# A nanobody against a DUF7344 protein from Natrinema

The nanobody covers a mostly helical surface of a DUF7344 domain-containing protein from Natrinema, where stretches near both ends of the chain form a hydrophobic patch with a charged rim.

Target sequence: MSRSRTETLEFSTIAFLLASETRRRTLSRLRTVGRTTTRDLGHHLAAIERGIDFADLEAAEGPRTVTIELHHDHLPRLDEHGVVEYDSAESQVETGPNFEEVAPIVQRFERTDSR

Starting nanobody: QVQLQESGGGLVQAGGSLRLSCAASGTDISINVMGWYRQAPGKEREFVATIDFNGITRYADSVKGRFTISRDNAKNTVYLQMNSLKPEDTAVYYCAVLVLPPIPAAYWGQGTQVTVSS

This is the structural model for those sequences.
């Protein structure tokens, strides 16, 4: 019988999910907004990576590249484990049933991830 | 090299109590997440309890109110007090640590058998 998506995660799974800075920053953003589109999330993450230069953000390929990676890699992995609820057809993502198990742990990285 | 050594398992009658201990070396438990998991024969390993670096605890619904996770940072040791034991608590109990920044990694003990007879 398959494990329910609402069951608590093993530490090995949490370590895998949190090994990606993109996934950690995704979870930090969702702690703030609860739900967002993959486009808005991609823009947010690209802005963090580049710092403060918003003048060229919409013209840059960074947000598009991050959004593609979110769609094909990061969000499906987080969704598979119930950390987020990813609706790929609607390009929407929100906190999932296991989000609160992982979100406090992400806080430990915020001092080292801050810029 | 992170090492976790469980102790305190054994055979106990239903309704009894046991206290498991997990001594850690190679990492400081006070800055990590510590946990207990269990695996019964033929079943997947399941979550029992965690305690994080802020002292916040979480429990599986099946053990809530009966089990208590705690830690002694000076001894670098985590505990699981198991009360009101039931036959369905029979399993190998594993201590685990989620080591955090910069690269998260999970380490596991070898496990200790808990057998609850009716």
């Amino acid at each position: 019988m398959s494990r329910s998506r609402t069951e608590t995660l093993e530490f090995s799974t949490i370590a895998f999910l949190l090994a990606s800075e993109t996934r950690r920053r995704t979870l930090s953003r969702l702690r703030t907004v609860g739900r967002t589109t993959t486009r808005d999330l991609g823009h947010h993450l690209a802005a963090i990576e580049r710092g403060i230069d918003f003048a060229d953000l919409e013209a840059a390929e960074g947000p598009r590249t991050v959004t593609i990676e979110l769609h094909h890699d990061h969000l499906p992995r987080l969704d598979e484990h119930g950390v987020v609820e990813y609706d790929s057809a609607e390009s929407q993502v929100e906190t999932g049933p296991n989000f609160e198990e992982v979100a406090p742990i992400v806080q430990r990285f915020e001092r080292t991830d801050s810029r | 090299q992170v090492q976790l050594q469980e102790s305190g398992g054994g055979l106990v009658q239903a309704g009894g109590s046991l206290r498991l201990s997990c001594a850690a070396s190679g990492t400081d438990i006070s800055i990590n997440v510590m946990g207990w998991y269990r695996q019964a024969p033929g079943k997947e390993r399941e979550f029992v309890a965690t305690i994080d670096f802020n002292g916040i605890t979480r429990y599986a619904d099946s053990v809530k109110g009966r089990f208590t996770i705690s830690r002694d940072n000076a001894k670098n040791t985590v505990y699981l007090q198991m009360n009101s034991l039931k036959p369905e608590d029979t399993a190998v109990y594993y201590c685990a640590v989620l080591v955090l920044p910069p690269i998260p990694a999970a380490y596991w003990g070898q496990g200790t058998q808990v057998t609850v007879s009716s």

Numbering is sequential along each chain, with no antibody scheme. Target Phe11 lies among binder Val33, Tyr37, Thr50, Ala96, Leu98 and Ala106. The binder's third recognition loop, CDR3, also spreads over target Ala15, Leu18, Ile105 and Phe109, while CDR1 reaches target Arg108 and CDR2 reaches target Glu101.

All structures here are computer models, and the effects on binding are predicted from them, not measured. Each mutant makes its replacements in the running best, initially the starting nanobody, and is compared with it. Only improvements carry forward.

## Mutant 1

What happens on changing leucine 98 to tyrosine and proline 101 to leucine in CDR3?

Prediction: The mutant is predicted to bind much more weakly. Binder Leu98 normally nestles among target Phe11, Ile14, Ala15 and Ile105, and Pro101 lies against target Arg108 and Phe109. The mutant cannot be placed reliably. Tyrosine may crowd the pocket, or losing proline may loosen the loop.

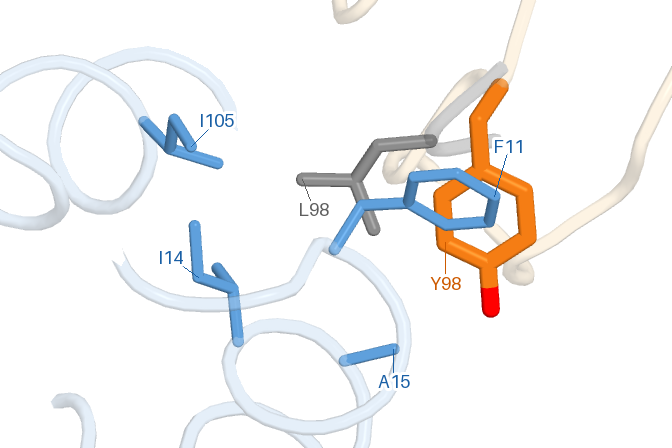
Leucine 98 to tyrosine (old side chain gray, new orange) beside target Phe11, Ile14, Ala15 and Ile105 (blue). In every panel, a dashed line is a polar contact in that particular model; the text follows the consensus of the predictions, so the two can differ.

## Mutant 2

How do glycine 35 to isoleucine in CDR1 and leucine 98 to isoleucine fare?

Prediction: The pair is predicted to be strongly deleterious, with no dependable binding mode. Binder Gly35 only grazes target Phe11, but may have no room for a side chain. At position 98, isoleucine stays hydrophobic while branching closer to the backbone, which could also disturb the fit.

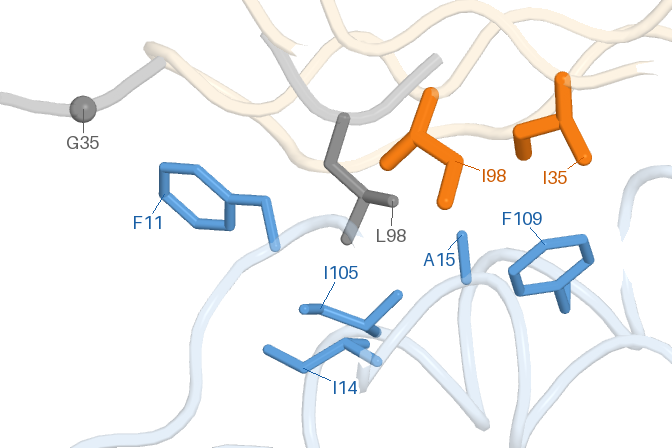
Leucine 98 to isoleucine and glycine 35 to isoleucine near target Phe11 and Ile105.

## Mutant 3

What follows from isoleucine 31 to aspartate in CDR1 and isoleucine 103 to proline in CDR3?

Prediction: This mutant is predicted to bind more tightly and becomes the running best. Binder position 31 keeps its backbone hydrogen bond to target Arg108, though binder Pro101 loses contact with that arginine. Position 103 has no consistent partner before or after. Contacts do not explain the gain; charge attraction or a stiffer loop might.

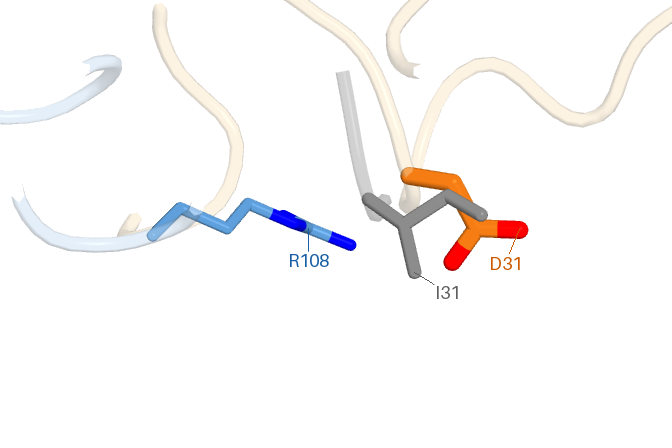
Isoleucine 31 to aspartate beside target Arg108.

## Mutant 4

What do aspartate 52 to methionine in CDR2 and proline 104 to tyrosine in CDR3 do?

Prediction: Much weaker binding is expected. Binder position 52 hardly meets the target in either form. Binder Tyr104 keeps the proline's contacts with target Ala15 and Leu18 but trades Phe109 for Arg24 and Ile105, suggesting that the larger ring sits differently between the helices.

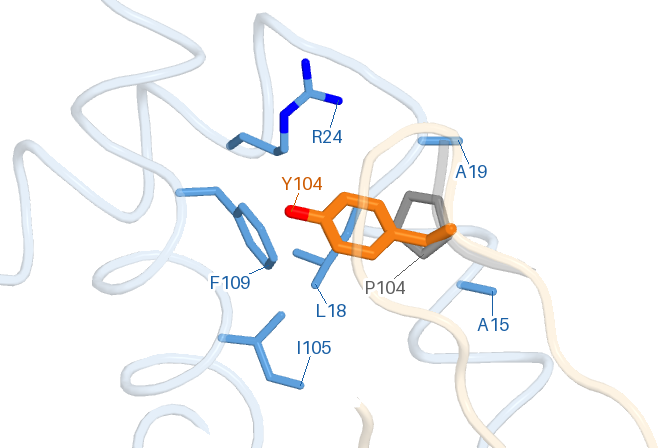
Proline 104 to tyrosine among target Ala15, Leu18, Arg24, Ile105 and Phe109.

## Mutant 5

What is the effect of valine 33 to isoleucine, alanine 105 to arginine and alanine 106 to valine?

Prediction: Together they are predicted to be beneficial, and all are kept. Binder Ile33 still meets target Phe11 and Ile105, and binder Val106 still meets Phe11. Binder Arg105 finds no lasting partner, and framework Arg45 loses a salt bridge to target Glu10. Slightly larger hydrophobic side chains may enclose Phe11 better, though no replacement is tested alone.

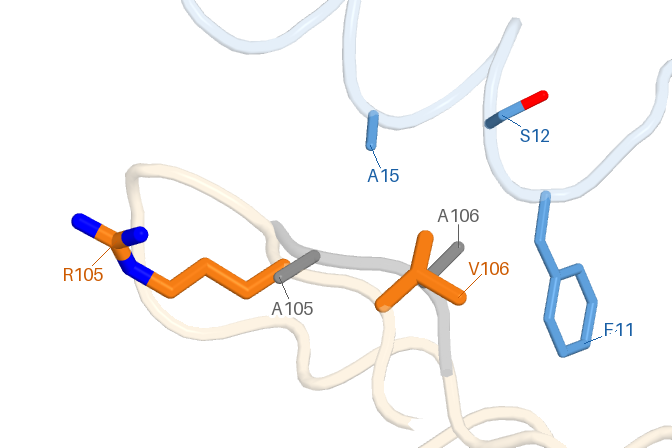
Alanine 106 to valine and alanine 105 to arginine near target Phe11, Ser12 and Ala15.

## Mutant 6

How does binding respond to aspartate 31 to glutamate with glycine 35 to leucine?

Prediction: It is predicted to weaken sharply, and the modelled complex is unreliable. In the running best, binder Asp31 now holds target Arg108 by a salt bridge as well as its backbone. Glutamate preserves the charge, so bulk at position 35 seems the likelier cause.

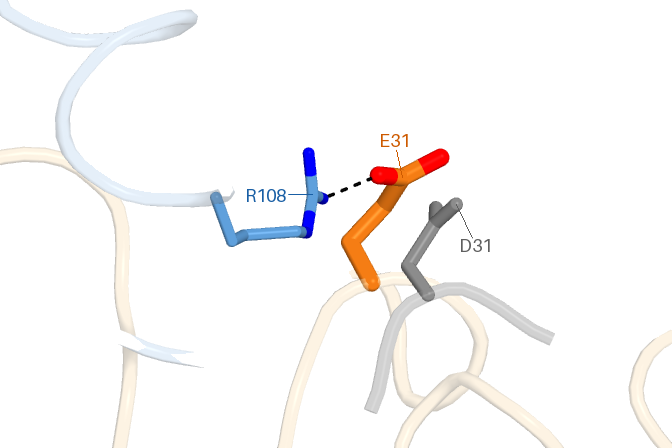
Aspartate 31 to glutamate beside target Arg108.

## Mutant 7

What about glycine 35 to proline with proline 102 to threonine?

Prediction: These replacements are predicted to be highly deleterious. Binder Pro102 rests against target Arg24 and Phe109 in the running best, but the mutant has no convincing placement. Proline at 35 removes a backbone hydrogen bond donor and could distort its strand.

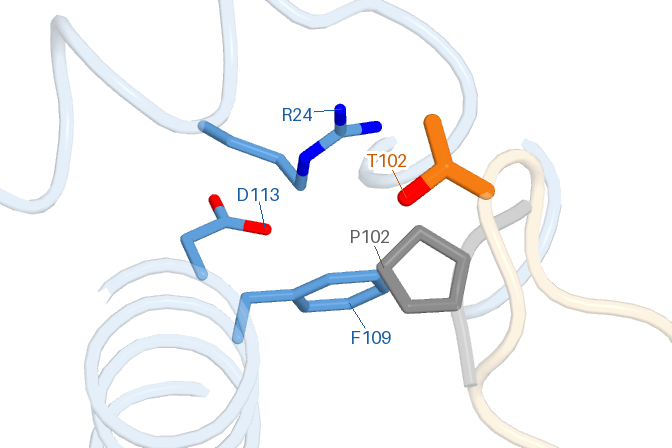
Proline 102 to threonine near target Arg24, Phe109 and Asp113.

## Mutant 8

How does CDR3 take valine 97 to serine, leucine 100 to methionine and proline 104 to isoleucine?

Prediction: The mutant is predicted to bind more weakly. Each position keeps its target neighbors: 97 brushes Phe11, 100 meets Ile105, and 104 meets Ala15, Leu18 and Phe109. Binder Asp31, however, loses its backbone hydrogen bond to target Arg108, perhaps reflecting a small shift in seating.

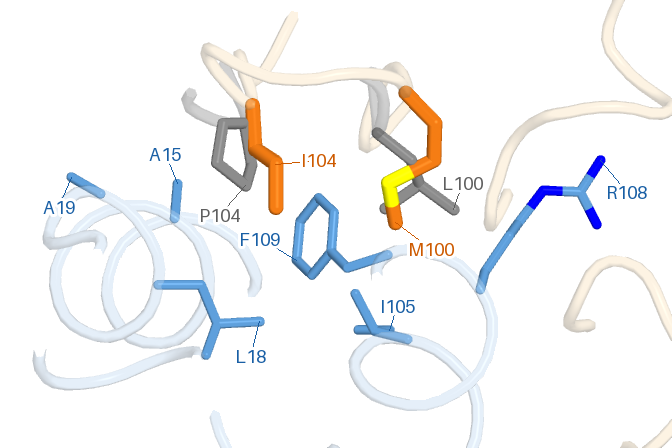
Proline 104 to isoleucine and leucine 100 to methionine near target Ala15, Leu18, Ile105 and Phe109.

## Mutant 9

What comes of glycine 35 to leucine and leucine 100 to lysine?

Prediction: Far weaker binding is predicted, without a trustworthy structure. Binder Leu100 lies against target Ile105, where lysine would bring charge onto a hydrophobic surface. Leucine at 35 also appears in mutant 6 and may contribute to both losses.

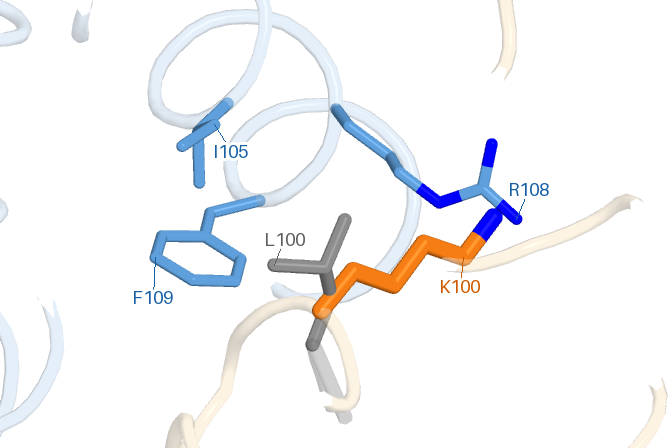
Leucine 100 to lysine, overlaid on the earlier design's pose, near target Ile105, Arg108 and Phe109.

## Mutant 10

Do glycine 35 to asparagine and valine 106 to arginine alter binding?

Prediction: They are predicted to weaken it greatly, and no clear docking emerges. Both binder positions border target Phe11. Polar groups buried beside that ring would probably give up water without gaining hydrogen bonds in return.

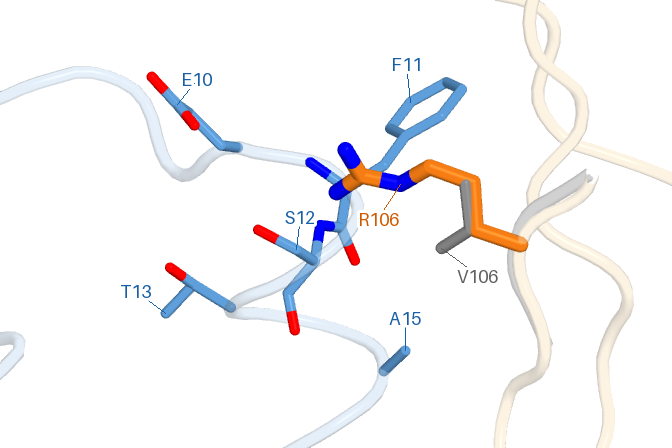
Valine 106 to arginine, overlaid on the earlier design's pose, near target Glu10, Phe11 and Ser12.

## Mutant 11

What results from leucine 100 to phenylalanine and proline 103 to phenylalanine?

Prediction: The pair is predicted to be deleterious. Binder Phe100 keeps target Ile105 and adds Arg108 and Phe109, while binder Phe103 only skims Phe109. Between them, binder Pro102 lets go of target Arg24 and Phe109, so the new packing may come at a neighbor's expense.

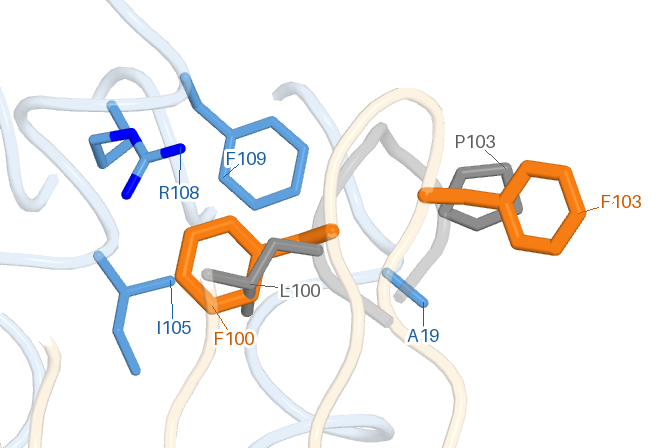
Leucine 100 to phenylalanine and proline 103 to phenylalanine near target Ala19, Ile105 and Phe109.

## Mutant 12

How do proline 102 to glycine and proline 103 to glycine affect binding?

Prediction: The mutant is expected to bind more weakly. Binder position 102 leaves target Arg24 and Phe109, and binder Asp31 loses its backbone hydrogen bond, although CDR3 gains packing elsewhere on target Ala19 and Arg108. Flexible glycines may make the loop costlier to order.

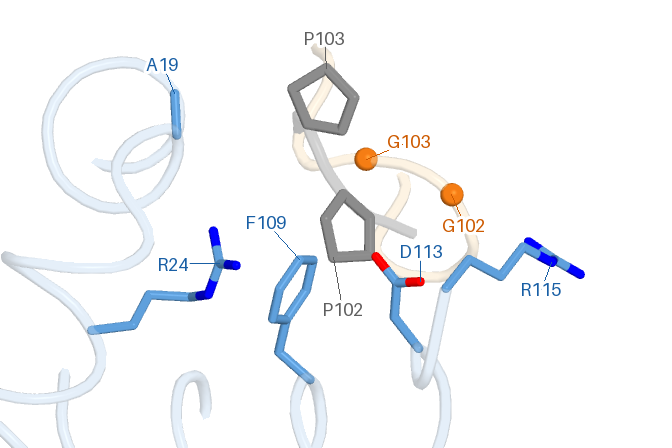
Proline 102 to glycine and proline 103 to glycine near target Ala19, Arg24 and Phe109.

## Mutant 13

What happens with aspartate 31 to alanine, glycine 35 to tyrosine and valine 106 to lysine?

Prediction: The set is predicted to be severely deleterious, and its geometry is uncertain. Alanine cannot keep the salt bridge to target Arg108, while tyrosine and lysine would bring bulk and charge beside target Phe11. Any of these could matter.

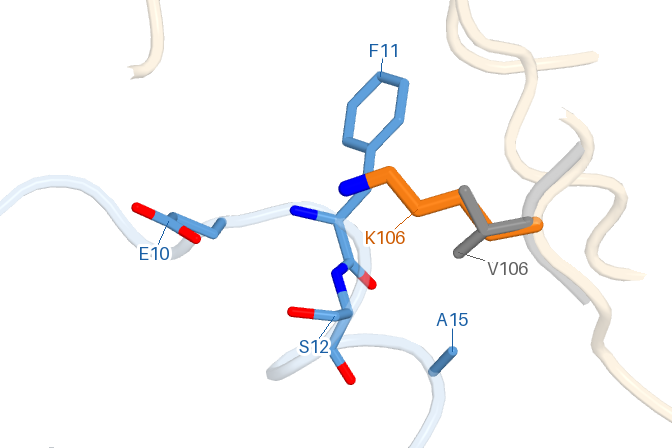
Valine 106 to lysine, overlaid on the earlier design's pose, near target Glu10 and Phe11.

## Mutant 14

Where do isoleucine 33 to threonine, arginine 58 to histidine and valine 97 to leucine lead?

Prediction: Modelled binding is much weaker, with no reliable complex to inspect. Threonine offers target Phe11 and Ile105 less hydrophobic surface, and histidine may fall short of target Glu101. Binder Val97 scarcely contacts the target, so leucine there might act through the nanobody's fold.

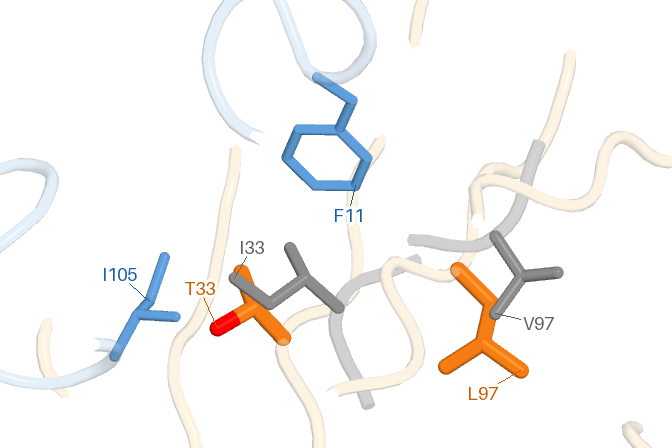
Isoleucine 33 to threonine and valine 97 to leucine near target Phe11 and Ile105.

## Mutant 15

What do proline 101 to threonine and proline 102 to arginine do?

Prediction: The mutant is predicted to bind more tightly and takes over as the running best. Where binder Pro102 simply rests on target Arg24 and Phe109, Arg102 lies along target Phe109, Thr112 and Asp113. It hydrogen bonds to Thr112 and the Phe109 backbone and forms a salt bridge with Asp113. These gains plausibly outweigh repulsion from nearby target Arg24.

Binder Thr101 makes little contact but may help the loop settle: binder Leu100 now reaches target Phe109, and binder Pro104 reaches target Ala19.

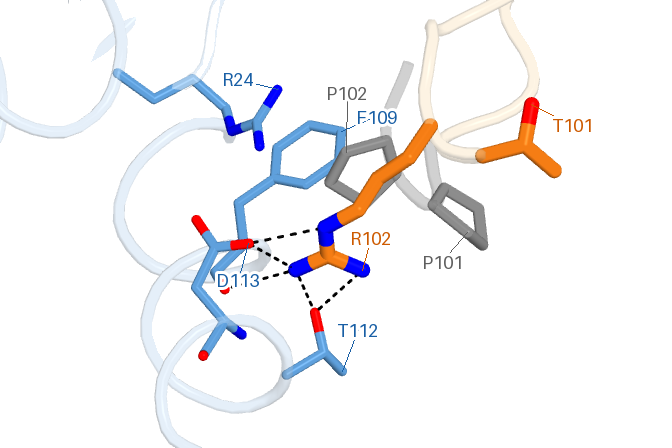
Proline 102 to arginine and proline 101 to threonine near target Arg24, Phe109, Thr112 and Asp113.

## Mutant 16

How do phenylalanine 53 to isoleucine and arginine 58 to lysine fare in CDR2?

Prediction: They are predicted to be deleterious. Binder Lys58 forms a salt bridge with target Glu101, where arginine only packs. But Ile53 loses the ring's contacts with target Pro104 and Ile105, and the lost hydrophobic cover probably outweighs the new charge pair.

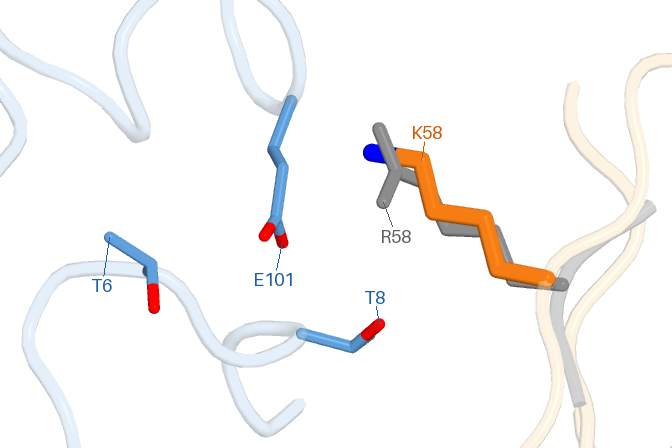
Arginine 58 to lysine near target Thr6, Thr8 and Glu101.

## Mutant 17

What follows from alanine 96 to tryptophan and valine 97 to proline?

Prediction: This mutant is predicted to bind far more weakly. Binder Ala96 sits against target Phe11, yet the larger tryptophan merely grazes it, as position 97 does throughout. Binder Tyr37, Arg58 and Pro104 lose packing on target Phe11, Glu101 and Ala19, respectively. Crowding or a distorted strand may be responsible.

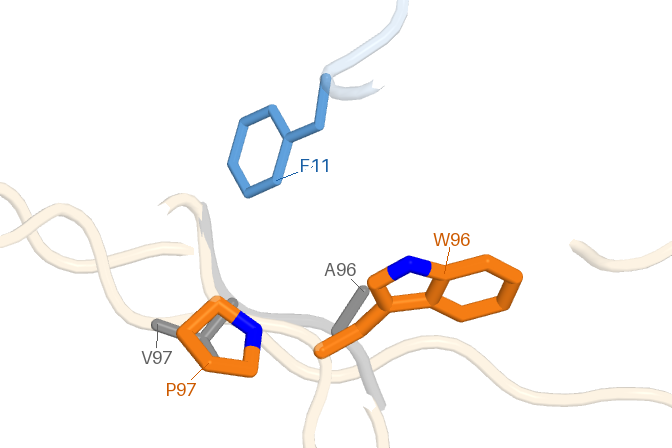
Alanine 96 to tryptophan and valine 97 to proline beside target Phe11.

## The overall best

Mutant 15 is the best design and is predicted to bind much more tightly than the start, with a confidently modelled interface. It combines Asp31 and Pro103 from mutant 3, Ile33, Arg105 and Val106 from mutant 5, and its own Thr101 and Arg102.

Final sequence: QVQLQESGGGLVQAGGSLRLSCAASGTDISDNIMGWYRQAPGKEREFVATIDFNGITRYADSVKGRFTISRDNAKNTVYLQMNSLKPEDTAVYYCAVLVLTRPPRVYWGQGTQVTVSS

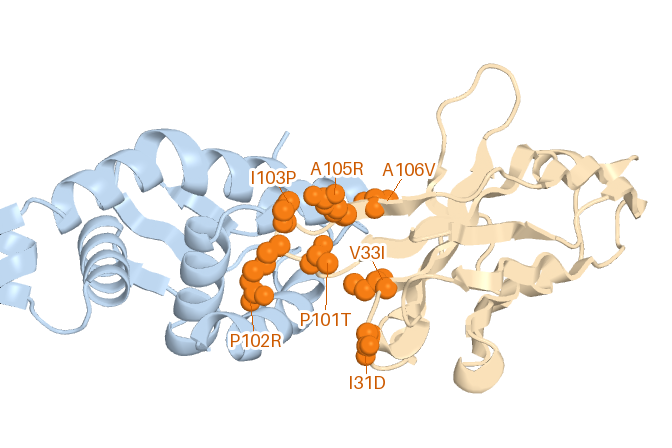
The final complex, with the target pale blue, the binder pale orange and side chains that differ from the start as orange spheres.

## What this target wants

The predictions favor a snug, uncharged enclosure for target Phe11, built from binder Ile33, Thr50, Ala96, Leu98 and Val106, with Tyr37 also hydrogen bonding to its backbone. On the helices they favor hydrophobic cover: aromatic Phe53 on target Pro104 and Ile105, Leu100 on target Ile105 and Phe109, and the binder's compact Pro104 on target Ala15, Leu18, Ala19 and Phe109. At the rim they favor complementary charge, with binder Asp31 facing target Arg108 and binder Arg102 reaching target Asp113.

Because replacements always come in groups, these preferences are inferences. Every mutant that replaces binder Gly35 is predicted to bind far more weakly, so glycine is the safest choice there. The predictions also discourage large rings at binder positions 96, 98 and 104, positive charge at 100 or 106, and paired glycines at 102 and 103.